The chosen site on MecI, the methicillin resistance regulatory protein of Staphylococcus aureus, is rich in charged and polar side chains. Lysines and arginines lie among threonines on a largely helical surface, next to a loop bearing an aspartate and a tryptophan. A binder must repay the cost of stripping water from these groups. Here the binder is an antibody Fv, and its structures and binding outcomes are all inferred by computation, not measured.

The target sequence is: MDNKTYEISSAEWEVMNIIWMKKYASANNIIEEIQMQKDWSPKTIRTLITRLYKKGFIDRKKDNKIFQYYSLVEESDIKYKTSKNFINKVYKGGFNSLVLNFVEKEDLSQDEIEELRNILNKK

The starting design is: VH: QITLKESGPTLVKPTQTLTLTCTFSGFSLDTDGMEVSWIRQPPGKALEWLASIDAYDSKVNNPSLKSRLTVTKDTSKNQVVLTMTNMDPVDTATYYCARGIEGQNRWQGLDVWGQGTLVTVSS VL: DIQMTQSPSSLSTSVGDRVTITCRASQGINKHVAWYQQKPGKAPKLLIYAASNLESGVASRFSGSGSGTDFTFTISSLQPEDVATYFCQQDYDDPDTFGQGTKLEIK

Structure prediction before any mutation:
């Protein structure tokens, strides 16, 4: 592994969300689901599926002559990694800097602050 | 400045294999969203898309030409190569390579073209 | 395959006139249409992408509109340098296909 790390693009997240929801989906299943919400072409959606496959985020297995796609990554794990990467790029102090920014801008309610306090106390 | 240039033989005999190289500069085909396409135009006729290859080595060939086409890339040399087997006089055309960009969730056209190379297929 | 039927096949009009060229797709393709200008012996030049977006560096007299199956390309005031053949292209589904072209001439 040449230490190359791929990221999921904004458009690719839409595909990943469908695959996680369905657990196991053909390209046509994914196209139908995305087209309920987006005006993307079948070619665009197939391209996104192929990119995720080449990046190693999904795999496929032939079932009745049709490829069925499934995720190679857990939704919670990749969401954590992606959030951490974003925080480290944008906030020089990391997660603490992000939390301080939200506290300073008064974006957290008292209920939210108390919930966070309780979570941290259990650790 | 972004440029593409087609190179290869200008005269081939029927049944021979045509190999064309697209050499480009000013962009990298390992950048997300970048795509290189091969298009041909018989004299006085409409354009026909042949094949495309993107940053993730995702390859799409025109199904009307099926297994006659192979497209490959070498991003270290900024090259894309088209191979077309079993050439016939009806394959006489100007052959172009062109760059495409698929932004966000929408194709943005073939924004830069090579000058084209005329390939004549005759005895 | 998605067919792009372009009309007219040729058009002769005067400098300053408004020019309208249409493409019809054989199925709905949303806004996945591009328009190209091609002068003799030259490669096509992208003018419009995504049905209505003007490519950088292209004169504002060129415009495009449409969605679904019916698309229109317009030159608001024809200039002598606009003599060319114009093509539409869809990239909604494989294979990509082009219209047959419209040859534009000046009377």
């Amino acid at each position: 592994m040449d230490n190359k790390t791929y990221e999921i693009s904004s458009a690719e997240w839409e595909v990943m969300n469908i695959i996680w929801m369905k657990k196991y989906a053909s390209a046509n299943n994914i196209i139908e689901e995305i087209q309920m919400q987006k005006d993307w072409s079948p070619k665009t959606i197939r391209t996104l599926i192929t990119r995720l496959y080449k990046k190693g985020f999904i795999d496929r297995k032939k079932d009745n002559k049709i490829f069925q796609y499934y995720s190679l990554v857990e939704e919670s794990d990749i969401k954590y990694k992606t959030s951490k990467n974003f925080i480290n790029k944008v906030y020089k102090g990391g997660f603490n800097s992000l939390v301080l920014n939200f506290v300073e801008k008064e974006d957290l309610s008292q209920d939210e602050i108390e919930e966070l306090r309780n979570i941290l106390n259990k650790k | 400045q972004i440029t593409l240039k087609e190179s290869g033989p200008t005269l081939v005999k029927p049944t021979q294999t045509l190999t064309l190289t697209c050499t480009f500069s000013g962009f990298s085909l390992d950048t997300d969203g970048m795509e290189v396409s091969w298009i041909r135009q018989p004299p006085g006729k409409a354009l026909e898309w042949l094949a495309s290859i993107d940053a993730y080595d995702s390859k799409v060939n025109n199904p009307s030409l099926k297994s006659r086409l192979t497209v490959t890339k070498d991003t270290s040399k900024n090259q894309v190569v088209l191979t077309m087997t079993n050439m016939d006089p009806v394959d006489t055309a100007t052959y172009y390579c062109a760059r495409g960009i698929e932004g966000q969730n929408r194709w943005q056209g073939l924004d830069v073209w090579g000058q084209g190379t005329l390939v004549t297929v005759s005895s | 395959d998605i067919q792009m039927t372009q009309s007219p096949s040729s058009l002769s009009t005067s400098v300053g006139d408004r020019v309208t060229i249409t493409c019809r797709a054989s199925q709905g393709i949303n806004k996945h249409v591009a328009w190209y200008q091609q002068k003799p012996g030259k490669a096509p030049k992208l003018l419009i992408y995504a049905a209505s977006n003007l490519e950088s560096g292209v004169a504002s007299r060129f415009s495009g509109s449409g969605s679904g199956t019916d698309f229109t390309f317009t030159i608001s005031s024809l200039q002598p340098e606009d003599v060319a053949t114009y093509f539409c292209q869809q990239d909604y589904d494989d294979p990509d296909t082009f219209g047959q072209g419209t040859k534009l001439e000046i009377k």

Numbering is sequential along each chain. Binder residues are marked heavy or light, and the rest belong to MecI. Each mutant is built on and compared with the working design, the best so far.

## Heavy D32E and light D93N

With heavy D32E and light D93N, the Fv is predicted to bind more strongly. The longer heavy E32 lies against R51 and forms a salt bridge with K55, whereas the aspartate paired with R51. Both sit near the like-charged E12. Light N93 replaces a salt bridge to R46 with a hydrogen bond and leaves P42. Elsewhere, heavy E102 loses its hydrogen bond to T44, and light D91 releases K43. Neither swap can be credited alone, and both are kept.

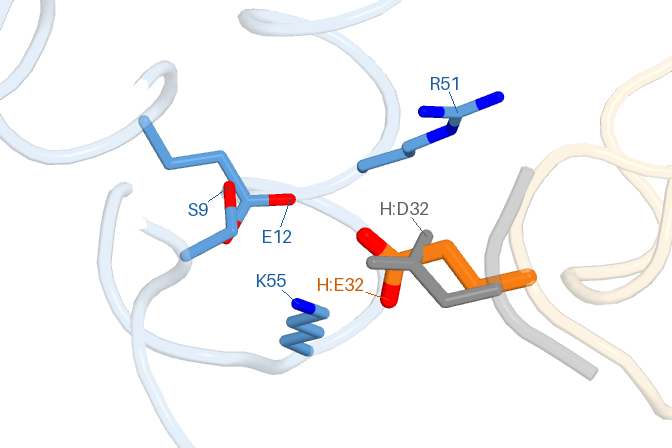
Heavy D32E is shown with the old side chain gray, the new one orange, and target residues S9, E12, R51 and K55 blue. Here and below, any dashes link polar atoms that lie close in one sampled model; the text counts only contacts that most of the models share.

## Light Y92L and N93Y

After light Y92L and N93Y, the complex is expected to form far less readily. Light Y92 rests on S41 and P42 and makes backbone hydrogen bonds to S41 and K43, while light N93 bonds to R46. The mutant cannot be placed reliably, so losing one aromatic ring and adding another next door are only possible causes. Both swaps are dropped.

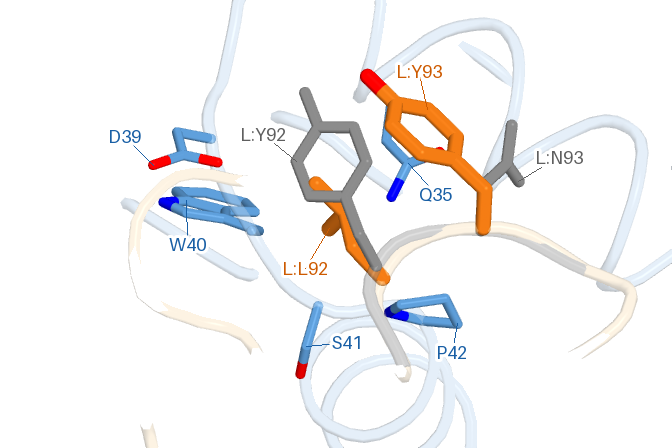
Light Y92L and N93Y appear near Q35, W40, S41 and P42, with the old binder overlaid on the new pose.

## Light Y92K and N93D

Swapping in light Y92K and N93D sharply lowers predicted affinity. Again no trustworthy pose emerges. Since the starting design accommodates light D93, suspicion falls on replacing the tyrosine that covers S41 and P42. The working design stands.

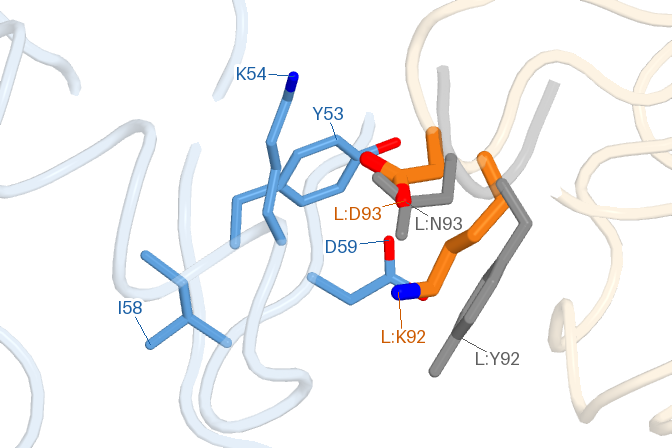
Light Y92K and N93D appear near Y53, K54, I58 and D59, with the old binder overlaid on the new pose.

## Heavy L110F and light N30S

In the modelled complex, the mutant with heavy L110F and light N30S binds slightly more favorably. Light N30 only grazes D39, whereas the serine forms a hydrogen bond to it, plausibly because its short side chain positions the hydroxyl well. Heavy position 110 has no persistent target contact before or after, though an indirect effect remains possible. Both swaps carry forward.

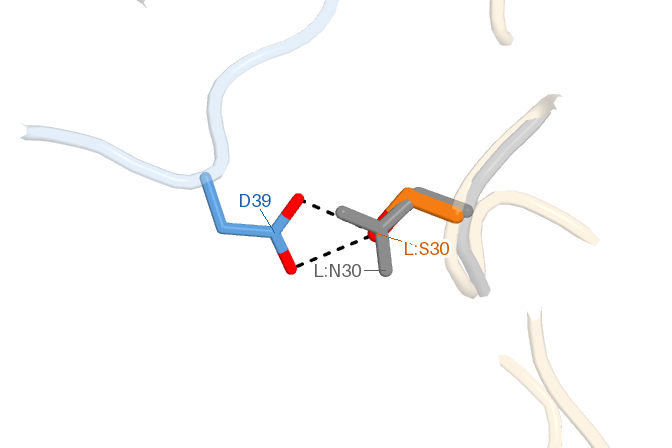
Light N30S is shown beside D39.

## Heavy D57W and light D94Y

Following heavy D57W and light D94Y, MecI is predicted to be bound less well. Heavy W57 merely brushes K54, as the aspartate does. Light D94 lies loosely against K43 and R46, and the tyrosine settles onto K43, but light N93 loses its hydrogen bond to R46. That loss, along with less negative charge near basic residues, may outweigh the added packing. Neither swap is kept.

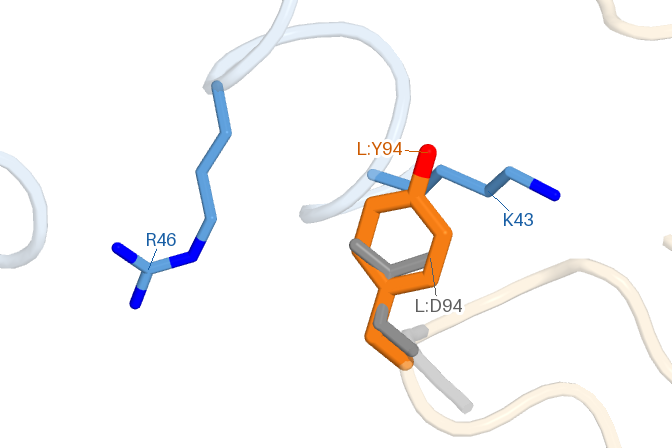
Light D94Y is shown with K43 and R46.

## Heavy E102L and light N93D

Against the working design, the mutant with heavy E102L and light N93D is predicted to be about as good a binder. Heavy L102 trades a salt bridge with R51 for packing against T47 and R51. Light D93 stays on P42 and turns the hydrogen bond with R46 into a salt bridge. Heavy S58 and N105 gain contact with T50 and A11 respectively, while heavy E32 loses its packing against R51. These changes may offset one another, and the working design is unchanged.

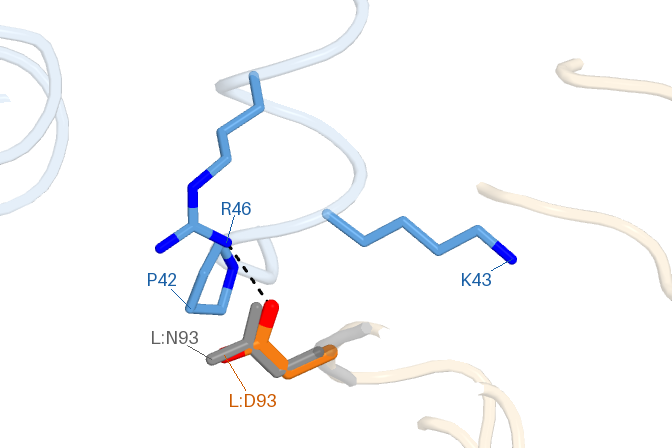
Light N93D is shown with P42, K43 and R46.

## Heavy E32D and R106I

With heavy E32D and R106I, the Fv is predicted to bind about as strongly. The shorter heavy D32 scarcely reaches R51 and K55, both of which the glutamate bridges in the working design. Heavy I106 gives up the arginine's marginal contact with T44. Hydrogen bonds from light Y92 and N93 also disappear, while heavy S58 meets T50 and heavy W107 meets T47. The contacts do not clearly explain why so little seems to be lost. The swaps are not adopted.

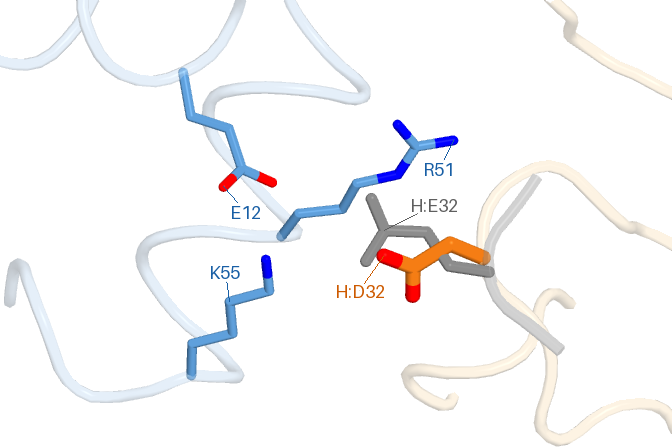
Heavy E32D is shown with E12, R51 and K55.

## Light H32A and N93Y

After light H32A and N93Y, the complex is expected to form much less readily. In the working design, light H32 leans on S41, and light N93 touches P42 and bonds to R46. The mutant's pose is too uncertain for comparison. Both mutants containing light Y93 fare badly, suggesting that a large ring fits poorly here, although it is never tested alone. Both swaps are discarded.

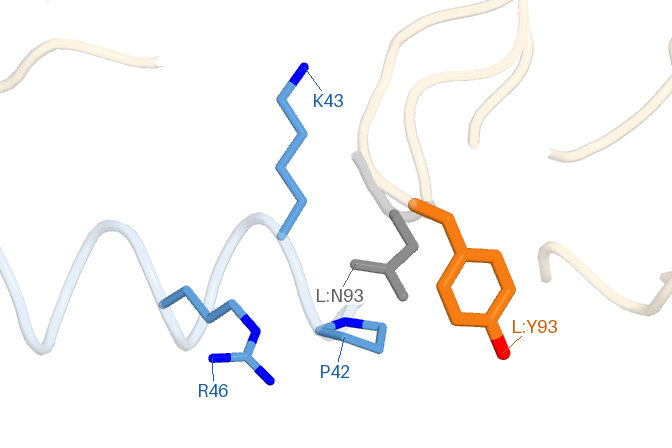
Light N93Y is shown with P42, K43 and R46.

## Heavy N105Q and light H32A

Swapping in heavy N105Q and light H32A leaves predicted affinity roughly unchanged. Heavy Q105 preserves the asparagine's packing against W40, while light A32 lets go of S41. Heavy E32 and E102 lose their salt bridges to R51, but hydrogen bonds appear from heavy E102 to T44 and from the heavy D30 backbone to K4. Tolerance of light A32 here points further to light Y93 as the previous mutant's problem. The working design stays.

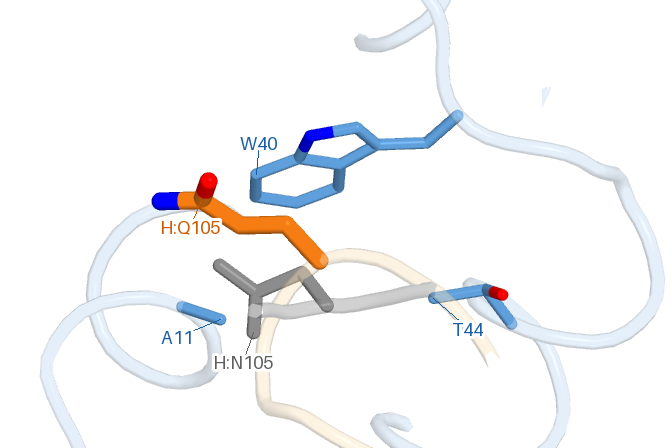
Heavy N105Q is shown with A11, W40 and T44.

## Heavy E102L and light D96L

In the modelled complex, the mutant with heavy E102L and light D96L binds more favorably. Heavy L102 gives up the R51 salt bridge to lie against T44 and T47, and light L96 replaces a salt bridge with packing along K43. Heavy W107 gains contact with T47, while light Y92 loses its backbone bond to S41. Threonine methyl groups and the lysine's hydrocarbon stem offer nonpolar surface, which leucines may cover more cheaply than acids that must shed water. Heavy E102L gives no net gain alongside light N93D, so the credit belongs to the present pair, and both are kept.

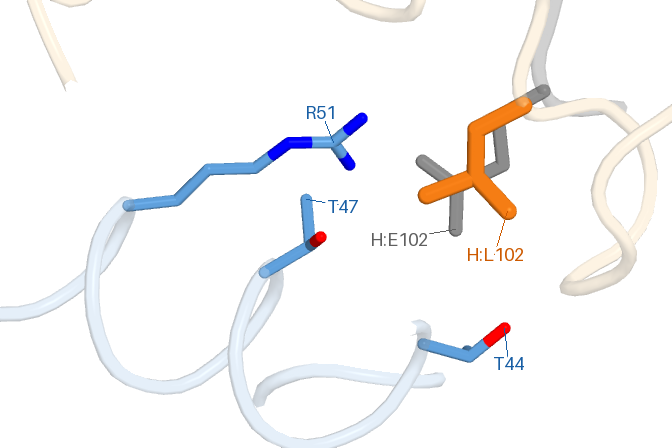
Heavy E102L is shown with T44, T47 and R51.

## Heavy G33W and W107N

Following heavy G33W and W107N, MecI is predicted to be bound less well. Heavy W33 reaches L48 and R51, where the glycine only skims R51. Heavy N107 retains the tryptophan's contact with K43 but not T47. Heavy L102 also leaves T47, and heavy E32 stops packing against R51. New contacts from heavy Q104 to A11 and heavy N105 to W40 apparently fail to compensate, and the swaps are dropped.

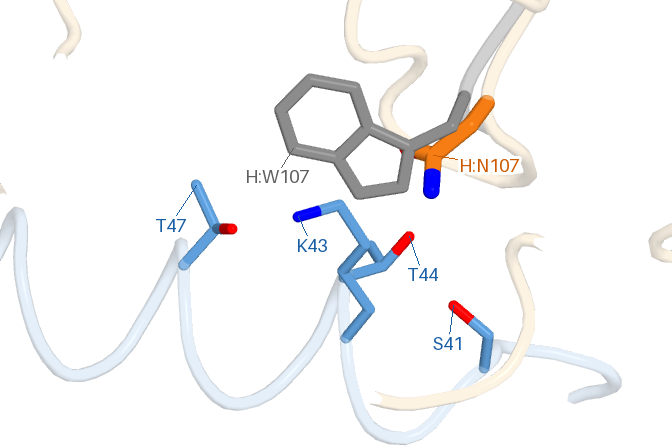
Heavy W107N is shown with S41, K43, T44 and T47.

## Heavy W107N and light H32S

Against the working design, the mutant with heavy W107N and light H32S is predicted to be the weaker binder. Light S32 keeps only a trace of the histidine's contact with S41. Once more heavy N107 holds only K43, heavy L102 slips off T47, and heavy Q104 meets A11. The recurrence suggests that the tryptophan both covers T47 and supports the leucine. Neither swap is retained.

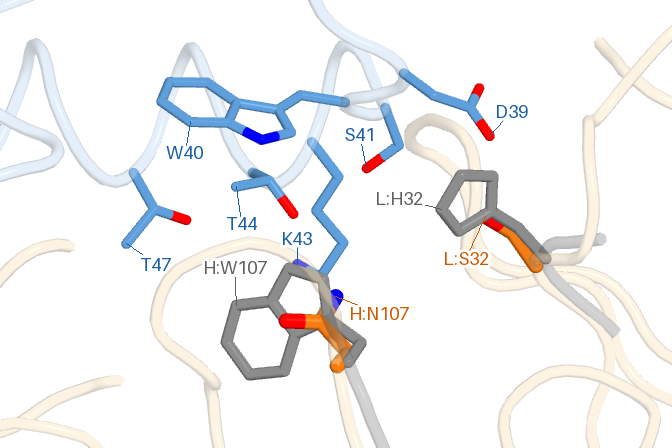
Heavy W107N and light H32S are shown with S41, K43, T44 and T47.

## Heavy S58Q and L102S

With heavy S58Q and L102S, the Fv is predicted to bind less strongly. Heavy Q58 firms up a glancing contact with T50, but heavy S102 abandons T44 and T47 and hardly reaches R51. Heavy W107 also leaves T47, heavy E32 loses its R51 salt bridge, and light N93 leaves P42. Uncovering the threonines is again a plausible cause. The working design is retained.

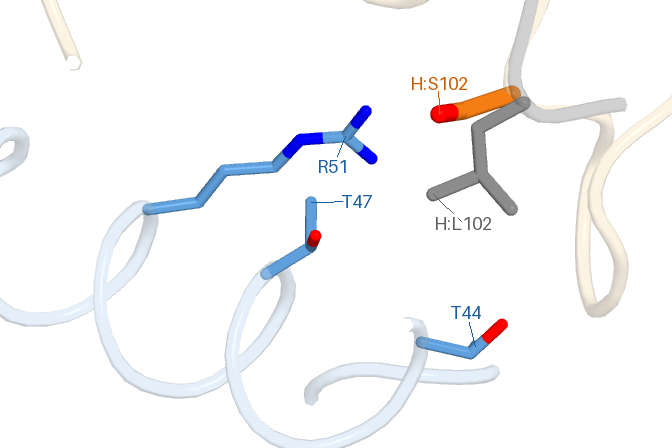
Heavy L102S is shown with T44, T47 and R51.

## Heavy G103K and N105A

Swapping in heavy G103K and N105A slightly raises predicted affinity. Heavy A105 still rests on W40 and adds a backbone hydrogen bond to T44, to which heavy W107 now also bonds. The smaller side chain may let the loop settle closer. Heavy position 103 makes no lasting target contact in either form, but replacing glycine could reshape the loop. Both swaps are kept.

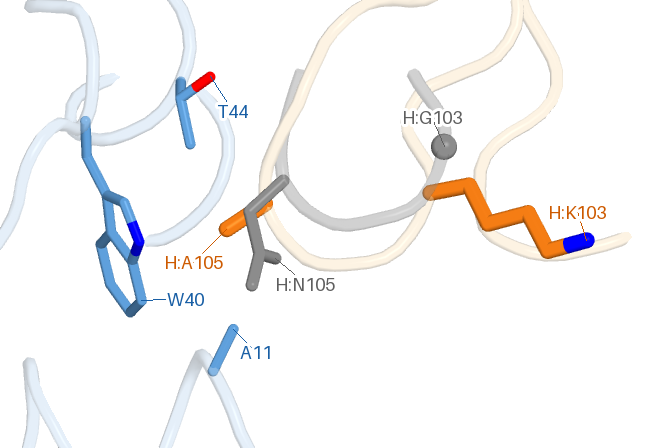
Heavy N105A and G103K are shown with A11, W40 and T44.

## What MecI asks of a binder

The best design overall carries heavy D32E, E102L, G103K, N105A and L110F with light N30S, D93N and D96L. It is predicted to bind far better than the start, with moderate confidence in its modelled interface.

Its sequence is: VH: QITLKESGPTLVKPTQTLTLTCTFSGFSLDTEGMEVSWIRQPPGKALEWLASIDAYDSKVNNPSLKSRLTVTKDTSKNQVVLTMTNMDPVDTATYYCARGILKQARWQGFDVWGQGTLVTVSS VL: DIQMTQSPSSLSTSVGDRVTITCRASQGISKHVAWYQQKPGKAPKLLIYAASNLESGVASRFSGSGSGTDFTFTISSLQPEDVATYFCQQDYNDPLTFGQGTKLEIK

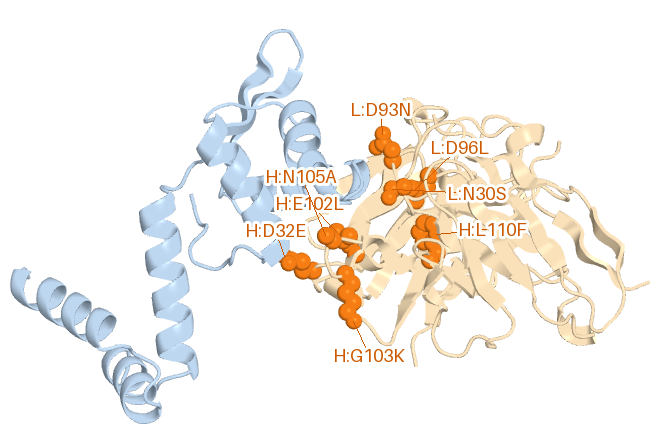
The final complex is shown with MecI pale blue, the binder pale orange, and side chains that differ from the start as orange spheres.

The predictions favor nonpolar cover for K43, T44 and T47, supplied by leucines at heavy 102 and light 96 and tryptophan at heavy 107. Acids remain around this patch, with heavy E32 pairing with R51 and K55, and heavy E35 and light D94 with K43. Light Y92 lays an aromatic ring over S41 and P42, and heavy Y56, never varied, lies against Y6, R51, K54 and K55. Compact residues appear to suit the remaining sites: serine at light 30 for D39, alanine at heavy 105 beside W40, and asparagine or aspartate at light 93 beside P42.

Because the swaps come in pairs, these preferences are inferences. Within that limit, the predictions argue against replacing light Y92, putting tyrosine at light 93 or 94, and placing small polar residues at heavy 102 or 107. On this basic surface, they favor combining well-placed acids with close packing over simply preserving every salt bridge.